# Tuning a nanobody against orotate phosphoribosyltransferase

A proline at the end of a surface loop, just before a strand begins, marks this site on the target, orotate phosphoribosyltransferase. Beside it lie small residues with accessible backbone, and charged side chains line the rim. All structures and binding effects described here are computed, not measured.

Target sequence: MSKSASRARLFEIIRRRSFGRGEVTLASGRKSDFYFNLKPTMLDPEGATLLAELTYEALKDDNLDFIGGLEMGAVPLAGALAQISWIKGHPIAAFFVRKKPKEHGAKLAIEGLPRGETLQGKRVVIVEDVTTTGGSAMKAVESVRETGAEVVLVLTMVDREEGATDTFGAAGLPFRSLYKASEFLKA

Starting nanobody: EVQLVESGGGLVQPGGSLRLSCAASGFTFSSYLMSWVRQAPGKGLEWVSYITDDGRDINYADSVKGRFTISRDNSKNTLYLQMNSLRAEDTASYYCARKDKYVPSIHVWGQGTLVTVSS

Co-folded model of the target and the binder:
Amino acid sequence: MSKSASRARLFEIIRRRSFGRGEVTLASGRKSDFYFNLKPTMLDPEGATLLAELTYEALKDDNLDFIGGLEMGAVPLAGALAQISWIKGHPIAAFFVRKKPKEHGAKLAIEGLPRGETLQGKRVVIVEDVTTTGGSAMKAVESVRETGAEVVLVLTMVDREEGATDTFGAAGLPFRSLYKASEFLKA
Amino acid sequence: EVQLVESGGGLVQPGGSLRLSCAASGFTFSSYLMSWVRQAPGKGLEWVSYITDDGRDINYADSVKGRFTISRDNSKNTLYLQMNSLRAEDTASYYCARKDKYVPSIHVWGQGTLVTVSS
């Protein structure tokens, strides 16, 4: 299946399994006319495969060592990419960042590395399933940078177009998306 | 010594165009993401655009998307900003900035070039 055909097929899977219209109240308390929940797509066999393949194609020329992001949304994506990257012959290992510190004031823990290993000196991509303002991803970026890693870019599956471009632009951090919410709103 | 020197600012009427340049010296320009940032009179800094070292990733603030084009010539150590369809709200000092790869709070800034959009 061509890259264009794969993207079109995945769009339909996301539209059917992960996108909805109608008035909703977001966790922030804000009202919205639509929602995304990518978990049904990420955990569908076809959806997981297409997400991993398109993510690999988006990242393969960036000389990356690791892929990860904030739990739980990044975890299925990172795992699936690690598998596809091995199959394709350009390994990219996975990790994730815990959502909350163990103690007040503690840094967010990075999980998935062998004891004694760190991300120091590594080239890392941060991924999200759905991005709103970019604030959650920036917390993961900060925690990864504190290890001495280079965060090369942030990649989201769906950009809600709610300010993330400005957030990452001000931080000097490249931001890519597979899809924008406006694509689904037109359909 | 690391230096970034902006030029190309001036007075322009609404709807007009200007091209800003930023000459870089004292570092390996081709290894860095570069940004344009602006500051309107009495306002804070606003990020305008970035371009990665190899030019593969480019983004714009929503306020300038479709009107401004960032580019770079790594052989000349120069960053550019083509500004079209200028509006009064684009009036600002425009700065070229180099971001650190590891510590986002570390920046090298140029001196700035003033763009005034006025009838």

Numbering runs sequentially along each chain, without an antibody scheme. In the starting model, binder Leu33, Tyr50, Thr52 and Asp57 surround that proline, target Pro174, while the binder's framework Trp47 lies against the neighboring helix. Each design is compared with the template, the best sequence so far.

## 1. V103K/S105G

In silico, the affinity of V103K/S105G improves over the starting nanobody. Neither CDR3 position holds a steady contact with the target, before or after. The only new feature, binder Lys99 approaching the similarly charged target Arg145, does not explain the gain. Both mutations enter the template, their separate contributions unknown.

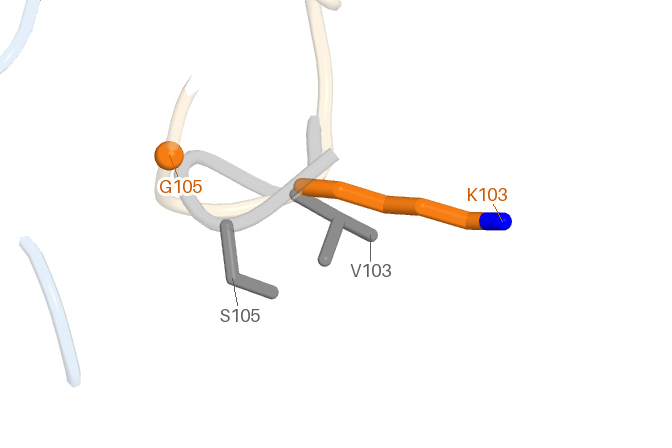
V103K/S105G, with old side chains in gray and new ones in orange; target residues, blue in these close-ups, are too distant to appear here. These views use one predicted model apiece and draw its polar contacts as dashes; some don't hold up in repeat predictions, and the text doesn't count them.

## 2. Y102R/P104N

If we introduce Y102R/P104N, predicted binding holds about steady. In CDR3, Tyr102 rests against target Ala149 and Glu150, contacts that arginine gives up. Meanwhile, binder Asn104 hydrogen-bonds to target Arg145, which the proline only grazes. Loss and gain may cancel, and the template stays unchanged.

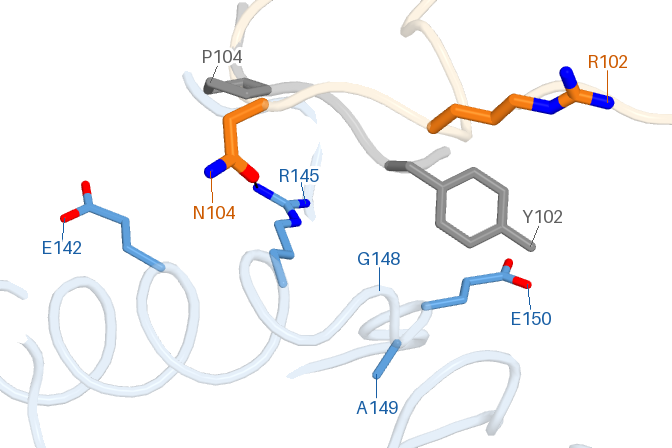
Y102R/P104N beside target Arg145, Ala149 and Glu150.

## 3. L33N/Y50L

With L33N/Y50L, predicted binding goes down sharply. In the template, CDR1 Leu33 covers target Gly172 and Pro174. CDR2 Tyr50 lies against target Gly169, Leu173 and Pro174 and hydrogen-bonds to the Phe175 backbone.

The variant cannot be placed reliably and is dropped. Asparagine makes a nonpolar contact polar, and leucine lacks tyrosine's ring and hydroxyl, so either mutation could be responsible.

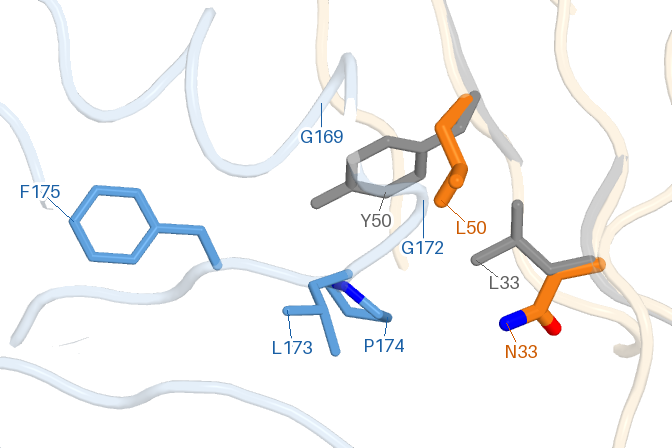
L33N/Y50L laid onto the template's pose, with target Gly169, Gly172, Leu173, Pro174 and Phe175.

## 4. L33I

Relative to the template, L33I weakens the modelled association. Isoleucine still meets target Pro174 but loses Gly172, and binder Tyr102 slips off target Ala149. The two side chains are equal in size, so shape probably matters: isoleucine branches nearer the backbone and may cover this loop less well. Leu33 stays.

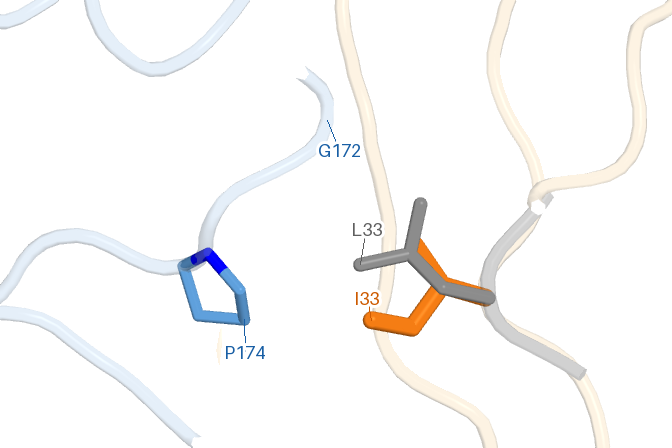
L33I beside target Gly172 and Pro174.

## 5. Y102L

Y102L makes essentially no difference to predicted binding. Leucine keeps this CDR3 position's contact with target Glu150 and gives up Ala149. The aromatic ring seems to add little here, and the template is retained.

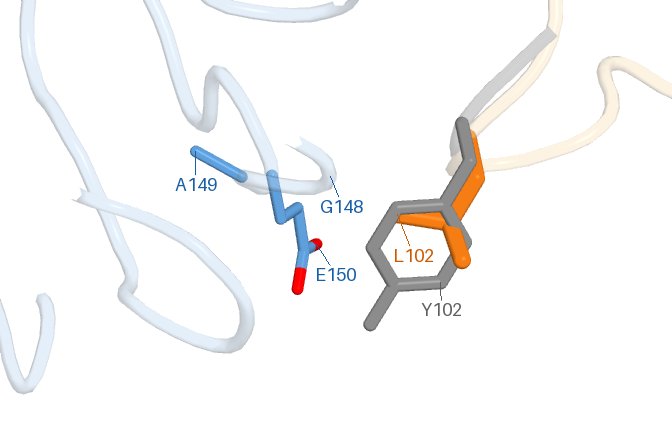
Y102L with target Gly148, Ala149 and Glu150.

## 6. R56T/K101R

The computed affinity of R56T/K101R falls far below the template's. Beforehand, CDR2 Arg56 forms a salt bridge with target Asp62, and CDR3 Lys101 leans on target Glu150. The variant has no dependable bound structure and is set aside. Replacing a long cation with short, neutral threonine is the more drastic change, but this pair cannot separate the two effects.

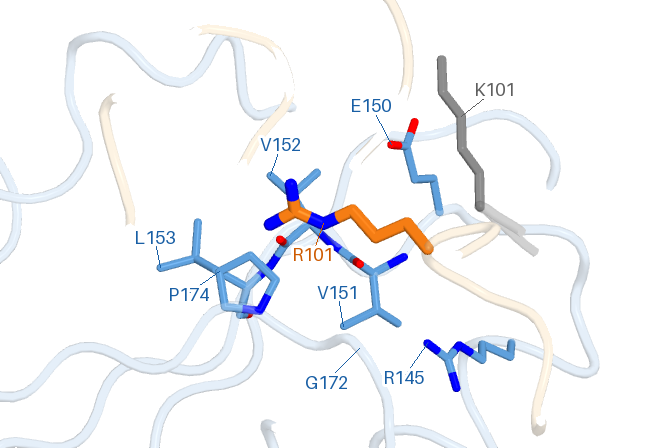
K101R in the double mutant, laid onto the template's pose, with target residues including Arg145, Glu150 and Val152.

## 7. R56F

If we introduce R56F, we see much looser predicted binding. Phenylalanine removes the like-charge pairing of binder Arg56 with target Arg176, but it cannot form the salt bridge to target Asp62. No trustworthy pose emerges, so we can only infer that arginine's attraction outweighs its repulsion. Arg56 stays.

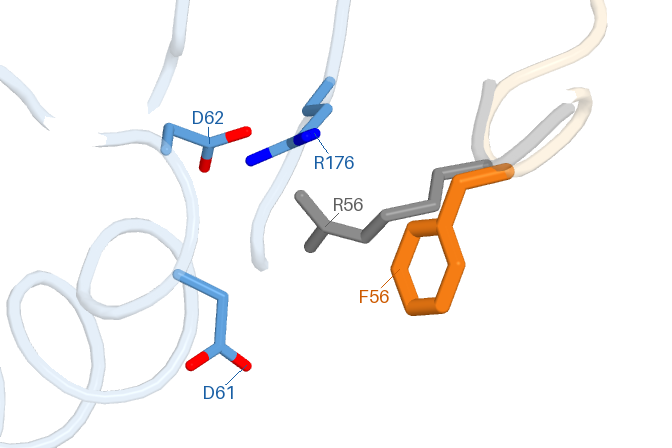
R56F laid onto the template's pose, near target Asp61, Asp62 and Arg176.

## 8. H107G

With H107G, predicted binding goes up. Neither histidine nor glycine at this CDR3 position touches the target consistently, so the contacts offer no explanation. Glycine may let the loop adopt a more suitable backbone shape. H107G joins the template.

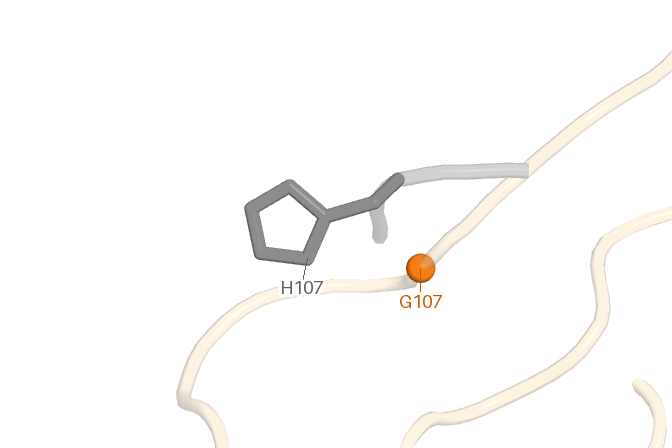
H107G, with no target residue close enough to be drawn.

## 9. L33E

Compared with the template, L33E greatly weakens the modelled association. Binder Leu33 sits against target Gly172 and Pro174, whereas the glutamate variant finds no convincing placement and is discarded. Burying a carboxylate there would probably cost hydration without supplying a charged partner. Together with the isoleucine and asparagine designs, this suggests a need for both nonpolar character and leucine's shape.

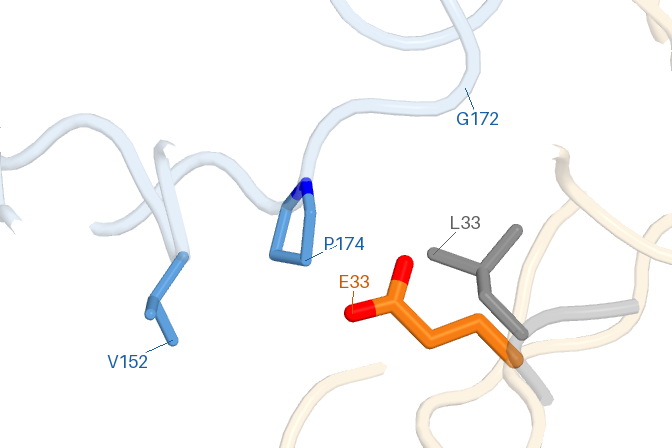
L33E with target Val152, Gly172 and Pro174.

## 10. D57E

D57E makes predicted binding much weaker. CDR2 Asp57 touches target Pro174 and forms a salt bridge with target Arg176, despite lying near the target's negative Asp62. Glutamate preserves the charge, yet the complex becomes uncertain. Its extra methylene may push the carboxylate out of a closely fitted position. The template keeps Asp57.

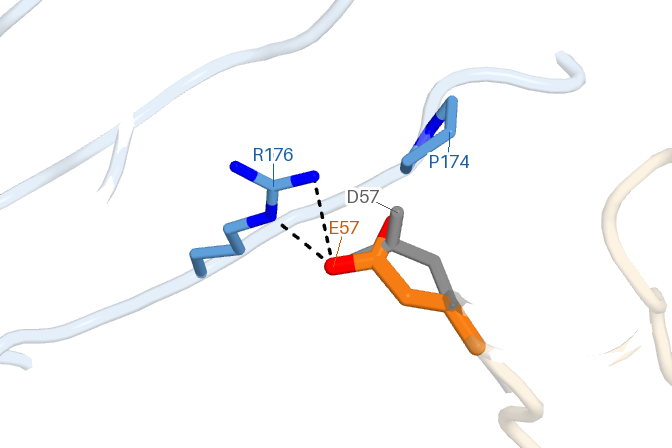
D57E beside target Pro174 and Arg176.

## 11. D57W

In silico, the affinity of D57W declines steeply from the template's. Tryptophan cannot replace the salt bridge to target Arg176 and may be too bulky beside target Pro174, though there is no reliable pose to check. Both replacements at this position point to a preference for a short acidic side chain. Asp57 again stays.

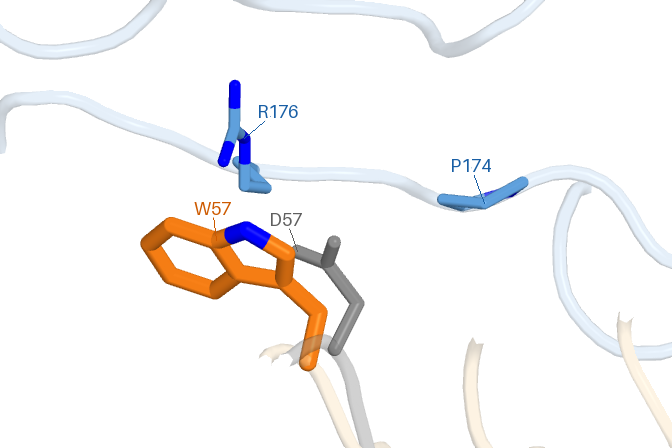
D57W beside target Pro174 and Arg176.

## 12. I106Y

If we introduce I106Y, we see tighter predicted binding. CDR3 Ile106 only brushes target Ala170. Tyrosine settles against target Ala170 and Gly172 and hydrogen-bonds to the backbone of Gly169 and Gly172. These small residues leave the main chain accessible where the helix ends, which plausibly suits a flat ring with a polar tip.

Binder Gly105 also gains a backbone-to-backbone hydrogen bond with target Ala171, while binder Lys101 and Tyr102 release the target's Ala149–Glu150 patch. I106Y enters the template.

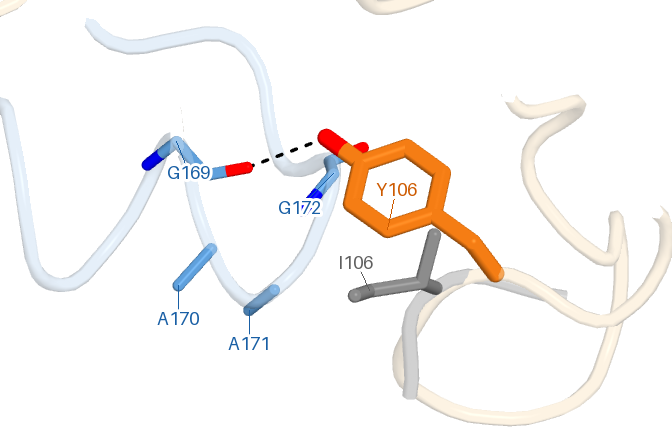
I106Y with target Gly169, Ala170, Ala171 and Gly172.

## 13. K101R

With K101R, predicted binding stays about where it is. Binder Lys101 now has no steady partner, and arginine merely skims target Glu150, which binder Tyr102 also touches again. The mutation is not kept. Its neutrality points to R56T as the likely cause of the loss in design 6, although the template has since changed.

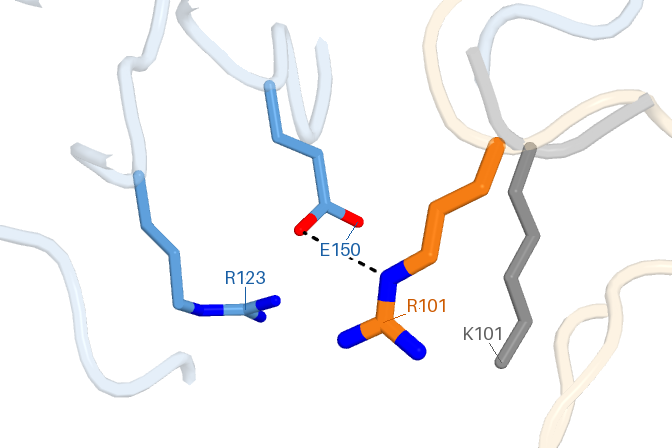
K101R near target Arg123 and Glu150.

## 14. G55S

Relative to the template, G55S leaves the modelled association essentially unaltered. Neither residue at this CDR2 position makes a lasting target contact. A small side chain appears to be tolerated without adding anything, so Gly55 remains.

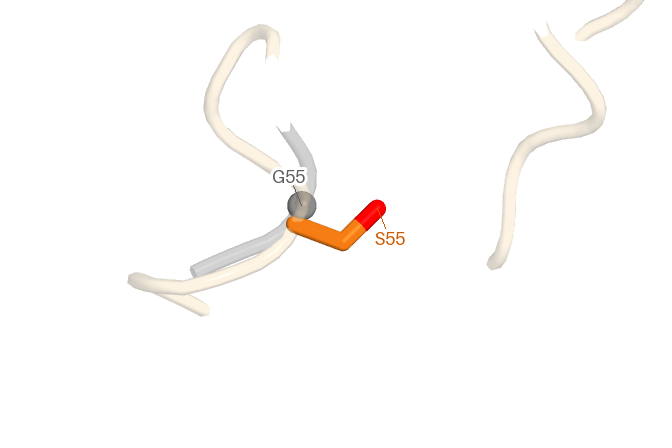
G55S, with no target residue near enough to appear.

## 15. R56K/Y106E

R56K/Y106E makes predicted binding far weaker. Binder Lys56 preserves the salt bridge to target Asp62 but loses arginine's packing and backbone hydrogen bond with target Asp61. Binder Glu106 keeps none of tyrosine's contacts, and the bond from binder Gly105 to target Ala171 disappears. Binder Tyr102 returns to target Ala149 and Glu150, apparently without compensating. Either mutation could contribute, and neither is kept.

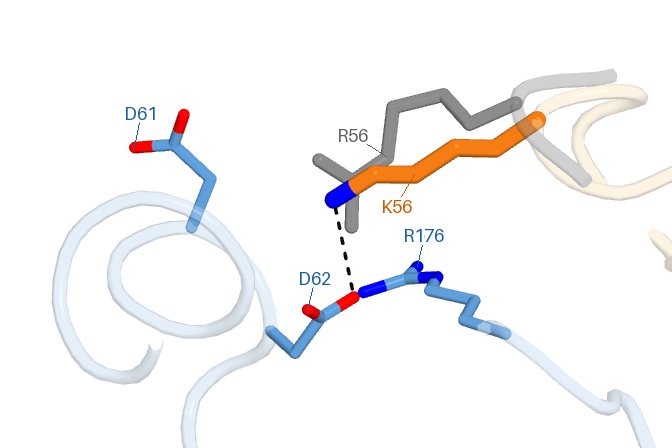
R56K in the double mutant, with target Asp61, Asp62 and Arg176.

## 16. Y106E

The computed affinity of Y106E alone declines relative to the template, which keeps Tyr106. Contacts with target Gly169, Ala170 and Gly172 vanish, as does the bond from binder Gly105 to target Ala171. Like isoleucine, glutamate offers neither a ring nor a side-chain hydrogen-bond donor.

The decline is smaller than in design 15, suggesting that R56K carries its own cost and that positive charge alone does not replace arginine.

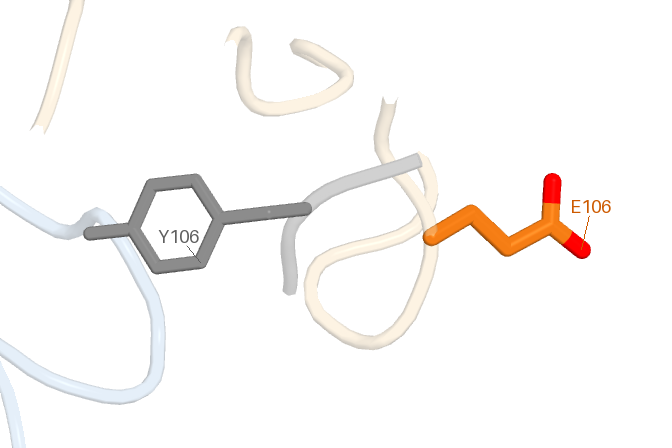
Y106E, with the template laid onto the new pose and no target residue close enough to be drawn.

## 17. N59D

If we introduce N59D, we see far looser predicted binding. CDR2 Asn59 rests on target Thr165 and hydrogen-bonds to the backbone of target Phe175, while aspartate scarcely reaches either. The shapes are similar, so the likely cause is the exchange of an amide donor for a charged acceptor. Asn59 stays.

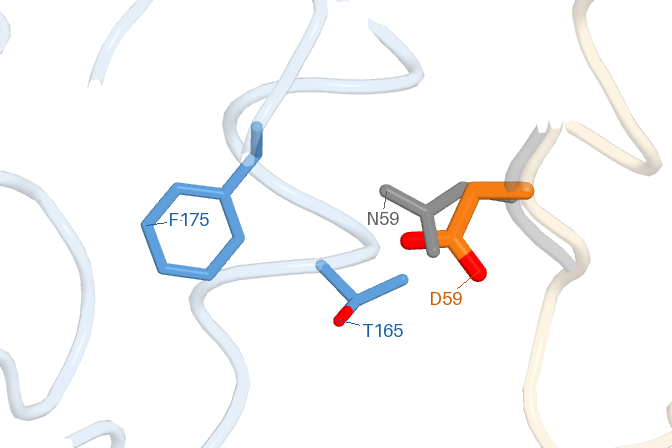
N59D beside target Thr165 and Phe175.

## The resulting nanobody

The best sequence is design 12, which carries V103K/S105G/I106Y/H107G, all in CDR3. It is predicted to bind far better than the starting nanobody, with a confidently modelled interface.

Final sequence: EVQLVESGGGLVQPGGSLRLSCAASGFTFSSYLMSWVRQAPGKGLEWVSYITDDGRDINYADSVKGRFTISRDNSKNTLYLQMNSLRAEDTASYYCARKDKYKPGYGVWGQGTLVTVSS

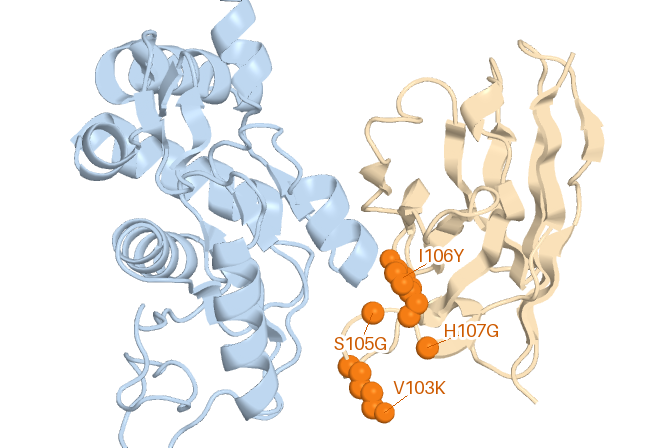
The final complex, with the target in pale blue, the binder in pale orange and side chains that differ from the start as orange spheres.

## What this target wants from a binder

The predictions favor a close fit around target Pro174, combined with hydrogen bonds to the nearby backbone. On the binder, that means a nonpolar leucine at 33, a neutral amide at 59 and a tyrosine at 106 to meet the end of the target helix. Binder Trp47, Tyr50 and Thr52 complete this surface, though none is tested alone. At the charged rim, the favored pairs are binder Arg56 with target Asp61 and Asp62, and the short binder Asp57 with target Arg176.

In CDR3, the predictions also favor Gly107 and the Lys103/Gly105 pair, for reasons the contacts leave open. Binder positions 55, 101, 102 and 104 tolerate the mutations tried without benefit.

The changes to avoid are acidic side chains at binder positions 33, 59 and 106, and loss of charge at 56 or 57. Even conservative swaps deserve caution in this core: L33I, D57E and probably R56K all cost predicted affinity.